User: The target is the cyclic diguanosine monophosphate-binding protein PA4608 from Pseudomonas aeruginosa.

Target sequence: MSDQHDERRRFHRIAFDADSEILQGERRWEVLLHDVSLHGILVGQPQDWNGDPQRPFEARLYLGLDVLIRMEISLAWARDGLLGFECQHIDLDSISHLRRLVELNLGDEELLERELALLVSAHDD

Starting antibody Fv: VH: QVQLVQSGAEVKKPGASVKVSCKASGYTFTDFTINWMRQAPGQGLEWMGWIDAEDGETTYADKFQGRVTFTLDTSISTAYMELSRLRSDDTAVYYCARQAAFYRSGIIAYWGQGTLVTVSS VL: DVVMTQSPLSLPVTLGQPASISCRSSQSSLDSSGSPALHWYLQKPGQSPQLLIYLASRRVSGVPDRFSGSGSGTDFTLKISRVEAEDVGVYYCMQGLGGLATFGQGTKLEIK

Structure prediction before any mutation:
């Protein structure tokens, strides 16, 4: 049996514990996700960062077993141990999940918990 | 929450058939693939195949080809596994499990509780 | 056919000590999206298997961070940094490629 406190705690864990990675060719970097939007992502710069800023990257955000967000991104800036990327392309499944997540972050926490549960139960489109 | 609830234990004679059910809840049944595994007493896990609930497509592991059939009743969100011409070495716990989506790898993520099938003379 | 080989098959460990399980695939585990198609399961006594790690290194939500997975290609490792009593059970690696799934033989972890 879940109460409101337990549902909020589970949501926070999903949102903050999600693995994130940046890819370029065969190179991969595990990154700390700071922010995500329909326009791009903000991540902590990894220790072994040597990405080519003149070539595109891919971001993969592992929000759950049934929720993977994939974006083609380009490096927009690097400053103070952070990397800012602009979104260049996002597939239909990913944009659906991301749009929902962004709307939830801007809305009511109770609504956010409800919509995240629906997102985890719905796997495509 | 994703749940898979399987039918109860069965005792069968050699040469008979058994049909195990797997009722799904907590997600849209037709959007995912159901895998079947078995585990003989004291032994490891053995993959038997899968059925895609969207279109009914199946794949059977070579060992079971010709003896196993996977089916669906989408109106009650239920998958079935039928194993024919049973032998004593088919005694095992049979599992259904739902595959995760969006991956090119088959990630067998959510498991039913298992169904013991005993084949004895 | 793919063969998944685990080592060791029996792993007695002192409570609080680290544990390491190796899994080797006879074929590359790289899928068409560039991800390693290698997953780890724990079957606790009397329970169904549960997914711990997917895509070699991704922990399922709720799995303690003392569990970590690594590896690429054909060689993979599951590590437990400090074994607890609740970690007892049989660990399986599994490769899920090409519409097929292959489990390793299992590694029985016990507290000695």
């Amino acid at each position: 049996m879940s109460d409101q406190h337990d549902e909020r705690r589970r949501f926070h864990r999903i949102a903050f514990d999600a693995d994130s990675e940046i890819l370029q060719g065969e190179r991969r970097w595990e990154v700390l996700l700071h922010d995500v939007s329909l326009h791009g992502i903000l991540v902590g710069q990894p220790q072994d960062w040597n990405g080519d800023p003149q070539r595109p990257f891919e971001a993969r955000l592992y929000l759950g077993l049934d929720v993977l967000i994939r974006m083609e991104i380009s490096l927009a800036w690097a400053r103070d141990g952070l990397l800012g990327f602009e979104c260049q392309h996002i597939d239909l499944d990913s944009i659906s999940h991301l749009r929902r997540l962004v709307e939830l972050n801007l809305g009511d926490e109770e609504l956010l918990e409800r919509e995240l549960a629906l997102l985890v139960s719905a796997h495509d489109d | 929450q994703v749940q898979l609830v399987q039918s109860g234990a069965e005792v069968k004679k050699p040469g008979a058939s058994v049909k195990v059910s797997c009722k799904a809840s907590g997600y849209t049944f037709t959007d995912f693939t159901i895998n079947w595994m078995r585990q003989a007493p004291g032994q490891g896990l053995e993959w038997m195949g899968w059925i895609d609930a969207e279109d009914g497509e199946t794949t059977y592991a070579d060992k079971f080809q010709g003896r196993v059939t996977f089916t669906l009743d989408t109106s009650i969100s239920t998958a079935y596994m039928e194993l024919s011409r049973l032998r004593s070495d088919d005694t095992a716990v049979y599992y259904c499990a739902r595959q995760a989506a969006f991956y090119r790898s088959g990630i067998i993520a959510y498991w039913g509780q298992g169904t013991l099938v005993t084949v004895s003379s | 056919d793919v063969v998944m080989t685990q080592s060791p098959l029996s792993l007695p460990v002192t409570l609080g000590q680290p544990a390491s399980i190796s899994c080797r695939s006879s074929q590359s585990s790289l899928d068409s999206s560039g991800s390693p198609a290698l997953h780890w399961y724990l079957q606790k006594p009397g329970q169904s298997p549960q997914l711990l790690i997917y895509l070699a290194s991704r922990r399922v939500s709720g799995v303690p961070d003392r569990f970590s997975g690594s590896g690429s290609g054909t060689d993979f490792t599951l590590k437990i940094s400090r074994v607890e009593a609740e970690d007892v059970g049989v660990y399986y690696c599994m490769q899920g490629l090409g519409g097929l799934a292959t489990f390793g033989q299992g590694t029985k972890l016990e507290i000695k």

Model: Every structure and effect on binding described here is computed, not measured.

User: Numbering each chain sequentially, what does HC A101K + LC L55T do?

Model: It is predicted to diminish binding. The lysine only repeats alanine's backbone hydrogen bond to target D66, while the threonine loses a faint contact with target Y62. HC Y103 also stops packing against target L68. Neither mutation is kept.

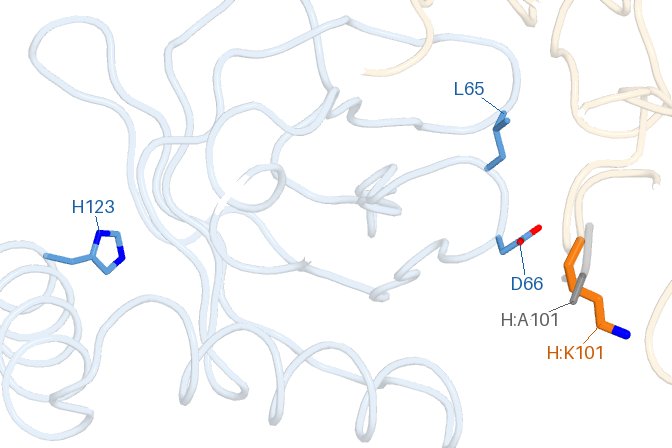
HC A101K near target L65, D66 and H123, with the old side chain gray, the new one orange and target residues blue. Here and below, any dashes link polar atoms that lie close in one sampled model; the text follows the consensus of the predictions, so the two can differ.

User: What about LC S33N?

Model: Predicted binding is essentially unchanged, so the start remains the running best. Both residues reach target R60 through their backbone, which may explain why this swap matters little.

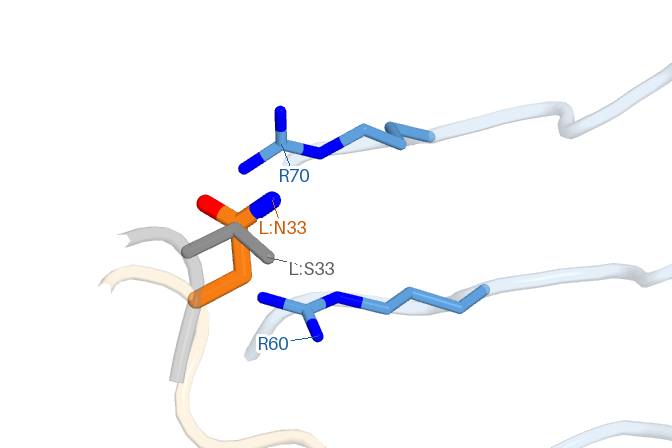
LC S33N beside target R60 and R70.

User: And HC Y103M + LC R58Y?

Model: This candidate is less likely to bind, by the model. It removes a ring lying against target Y62, L65 and L68, and an arginine forming salt bridges with target D19, E21 and E30. No reliable pose emerges, so the new contacts are unknown.

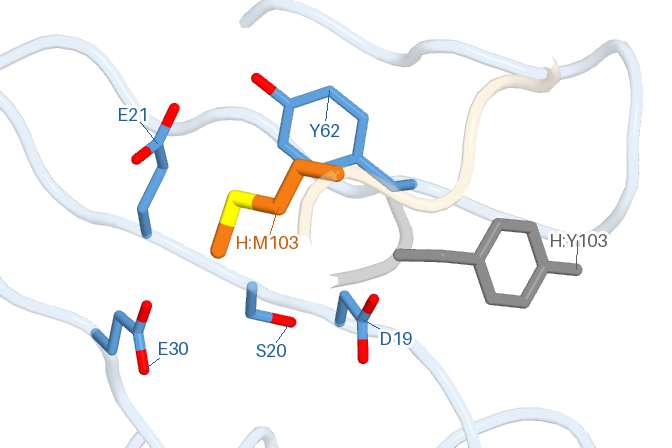
HC Y103M near target D19, E21 and Y62, with the old binder overlaid on the new pose.

User: How does HC F102E + LC S57H fare?

Model: It is predicted to boost binding and becomes the running best. LC S57 only grazes target D19, whereas histidine packs against target E30 and hydrogen bonds to it. The glutamate trades phenylalanine's packing against target D66, D93 and H97 for glancing contacts with L68 and R70. The histidine bond may help, but neither mutation is isolated.

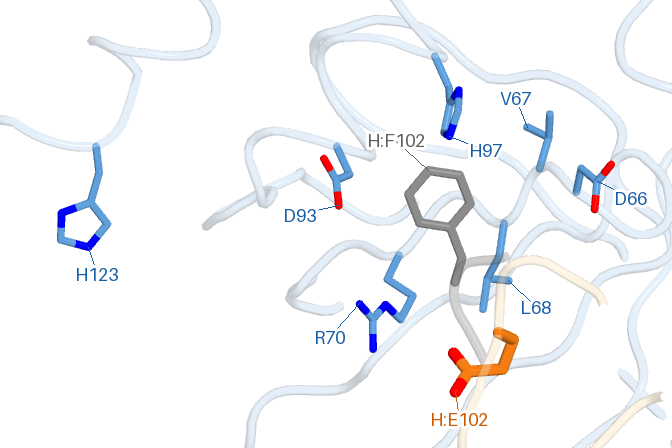
HC F102E among target D66, L68, R70, D93 and H97.

User: What if LC S33E + S35N is added?

Model: Predicted binding stays level, and the pair is dropped. The glutamate gains a salt bridge to target R70 and the asparagine a hydrogen bond to target R28. Packing lost elsewhere, against target D66 and Y62, may offset them.

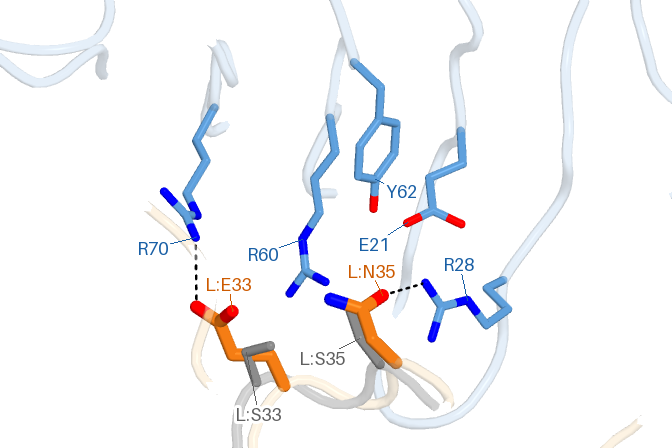
LC S33E + S35N near target R28, R60 and R70.

User: And HC A101R + LC S33Q?

Model: By the model, this candidate is more likely to bind, and both mutations carry forward. The glutamine keeps the backbone bond to target R60, while the arginine loses alanine's bond to target D66, so direct contacts don't explain the gain. It may be indirect, since HC Y103 now packs against target Y62 and bonds to the backbone of G64.

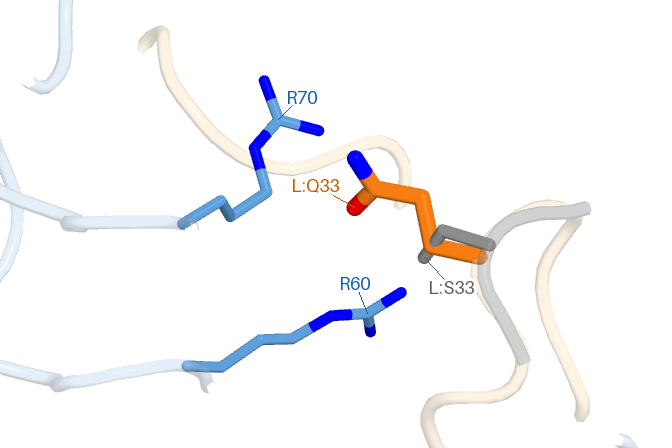
LC S33Q beside target R60 and R70.

User: What comes of HC Y103S + LC R58F?

Model: It is predicted to diminish binding sharply, and the binder cannot be placed with confidence. Serine is probably too small to cover target Y62, L65 and L68, and phenylalanine has no charge to pair with target D19, E21 and E30.

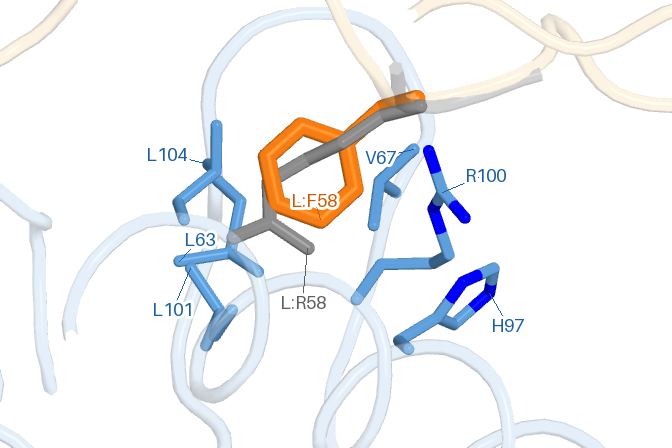
LC R58F near target L63, V67 and L101, with the old binder overlaid on the new pose.

User: How about HC R101A + LC S35V?

Model: The model finds it far less likely to bind. Where the old residues make only light contact, alanine bonds to the backbone of target L65 and packs against D66 and V67, and valine meets target R28. However, the pose shifts and HC Y103 loses target Y62 and G64, which may outweigh those gains.

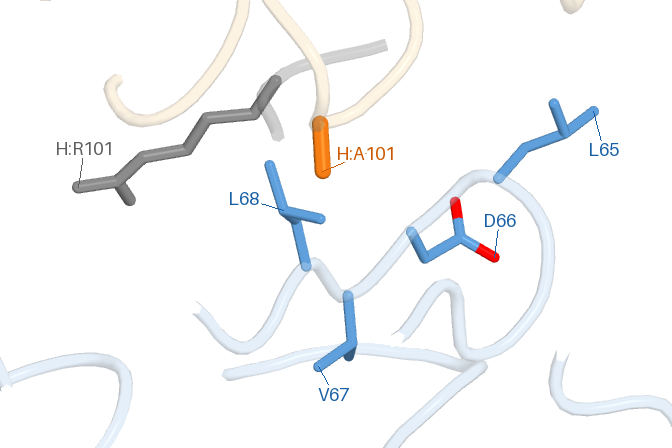
HC R101A near target L65, D66 and V67, with the old binder overlaid on the new pose.

User: And HC E102Y + Y103R?

Model: Predicted binding is greatly diminished. In a different pose, the new tyrosine lies against target D17, A18 and G64, and the arginine pairs with target D19 and E21, close to the like-charged R28. Both positions leave target L68, and the new salt bridges apparently do not compensate.

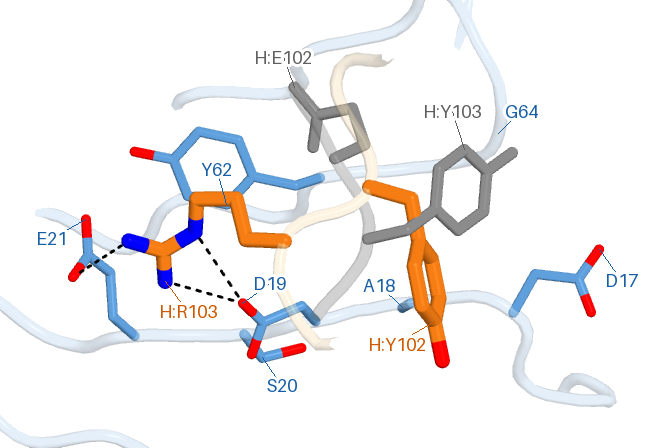
HC E102Y + Y103R near target D19, E21 and G64, with the old binder overlaid on the new pose.

User: What does HC Y103R do alone?

Model: It is predicted to diminish binding. The tyrosine's contacts with target Y62, G64, L65 and L68 vanish, and arginine finds no stable partner. This single mutation suggests that the largely hydrophobic patch suits an aromatic ring better than a flexible, charged chain.

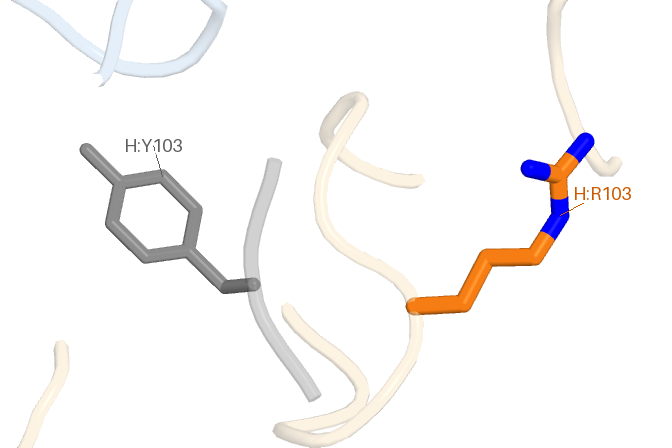
HC Y103R, with the old binder overlaid on the new pose and no target residue near enough to draw.

User: What about HC R98K + LC Q33W?

Model: It is about as likely to bind, by the model, so the running best stands. Lysine preserves the salt bridge to target D66. Tryptophan keeps the backbone bond to target R60 and adds packing against L68 and R70, with no net benefit for the pair.

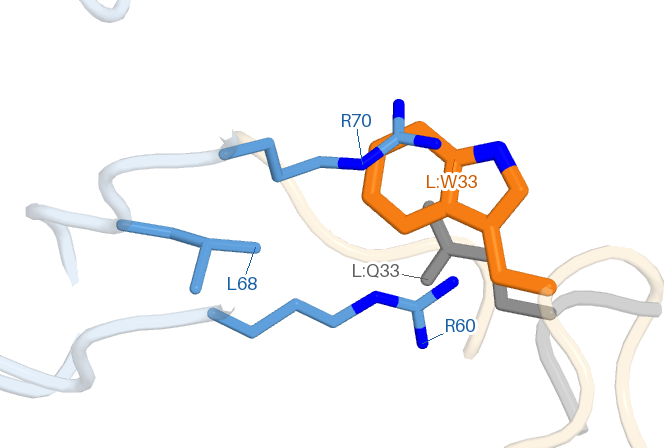
LC Q33W beside target R60, L68 and R70.

User: And LC Q33E?

Model: It is predicted to boost binding slightly and joins the running best. Glutamate retains the backbone bond to target R60, packs against it, and adds a backbone bond to R28 and a salt bridge to R70. It is similar in size to glutamine, so its negative charge among these arginines is the likely advantage.

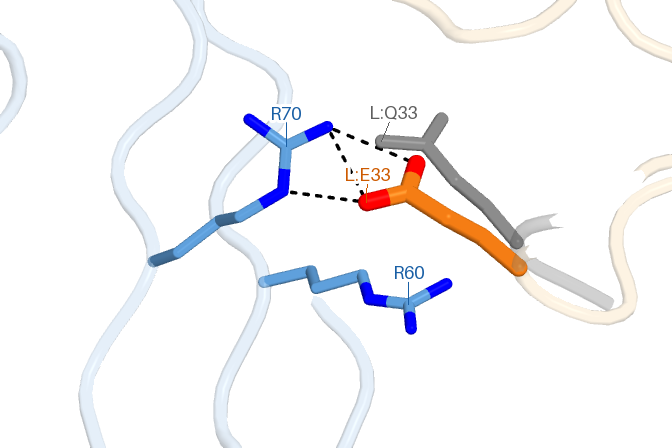
LC Q33E beside target R60 and R70.

User: How does LC E33Y + R58H compare?

Model: The model rates it less likely to bind. The pose shifts, and tyrosine replaces the salt bridge to target R70 with a hydrogen bond and packing. Histidine hydrogen bonds to target D19 and E21, but arginine's salt bridges are gone. Losing charge pairing at both sites plausibly explains the drop.

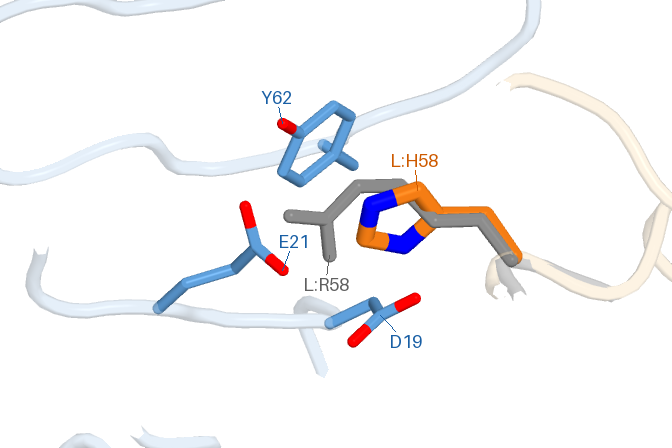
LC R58H near target D19, E21 and Y62, with the old binder overlaid on the new pose.

User: And HC A100Y + LC L55M?

Model: This pair is predicted to diminish binding greatly. The old residues only brush the target, whereas tyrosine bonds to the backbone of target D66 and methionine packs against target Y62. HC Y103 loses its bond to target G64, perhaps through crowding, but the contacts don't explain so large a drop.

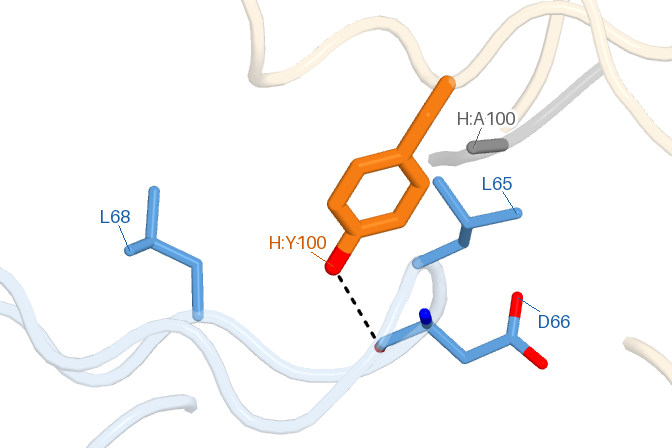
HC A100Y near target L65, D66 and L68.

User: Which design is best overall?

Model: The one carrying HC A101R + F102E and LC S33E + S57H. By the model it is far more likely to bind than the start, with moderate confidence in its interface.

Its sequence: VH: QVQLVQSGAEVKKPGASVKVSCKASGYTFTDFTINWMRQAPGQGLEWMGWIDAEDGETTYADKFQGRVTFTLDTSISTAYMELSRLRSDDTAVYYCARQAREYRSGIIAYWGQGTLVTVSS VL: DVVMTQSPLSLPVTLGQPASISCRSSQSSLDSEGSPALHWYLQKPGQSPQLLIYLAHRRVSGVPDRFSGSGSGTDFTLKISRVEAEDVGVYYCMQGLGGLATFGQGTKLEIK

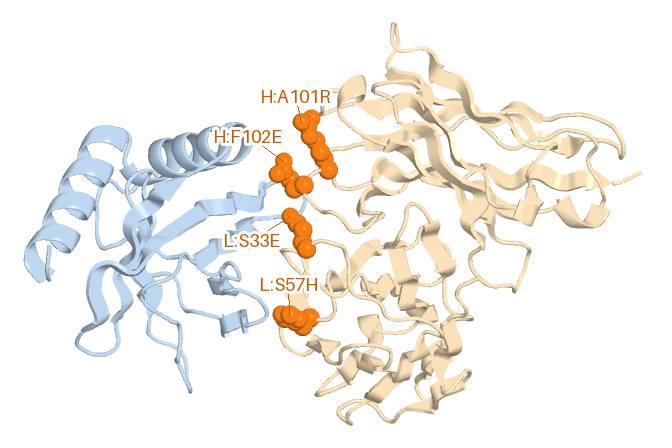
The final complex, with the target pale blue, the binder pale orange and side chains that differ from the start as orange spheres.

User: What does this target want from a binder?

Model: The predictions favor a hydrophobic center flanked by matched charges. Tyrosine at HC 103 covers target Y62, L65 and L68, while LC L51, Y54 and V60 also surround target L65. Arginine at LC 58 meets the acidic target D19, E21 and E30, though it is never mutated alone, and LC H57 adds a hydrogen bond there. Glutamate is slightly favored at LC 33, among the target's arginines. Positive side chains at HC 98 and 101 pair with target D66 and D93, respectively, in the final model.

The predictions argue against replacing HC Y103, removing the charge at LC 58, or combining tyrosine at HC 100 with methionine at LC 55. Extra contacts appear to offer little when they disturb the central packing.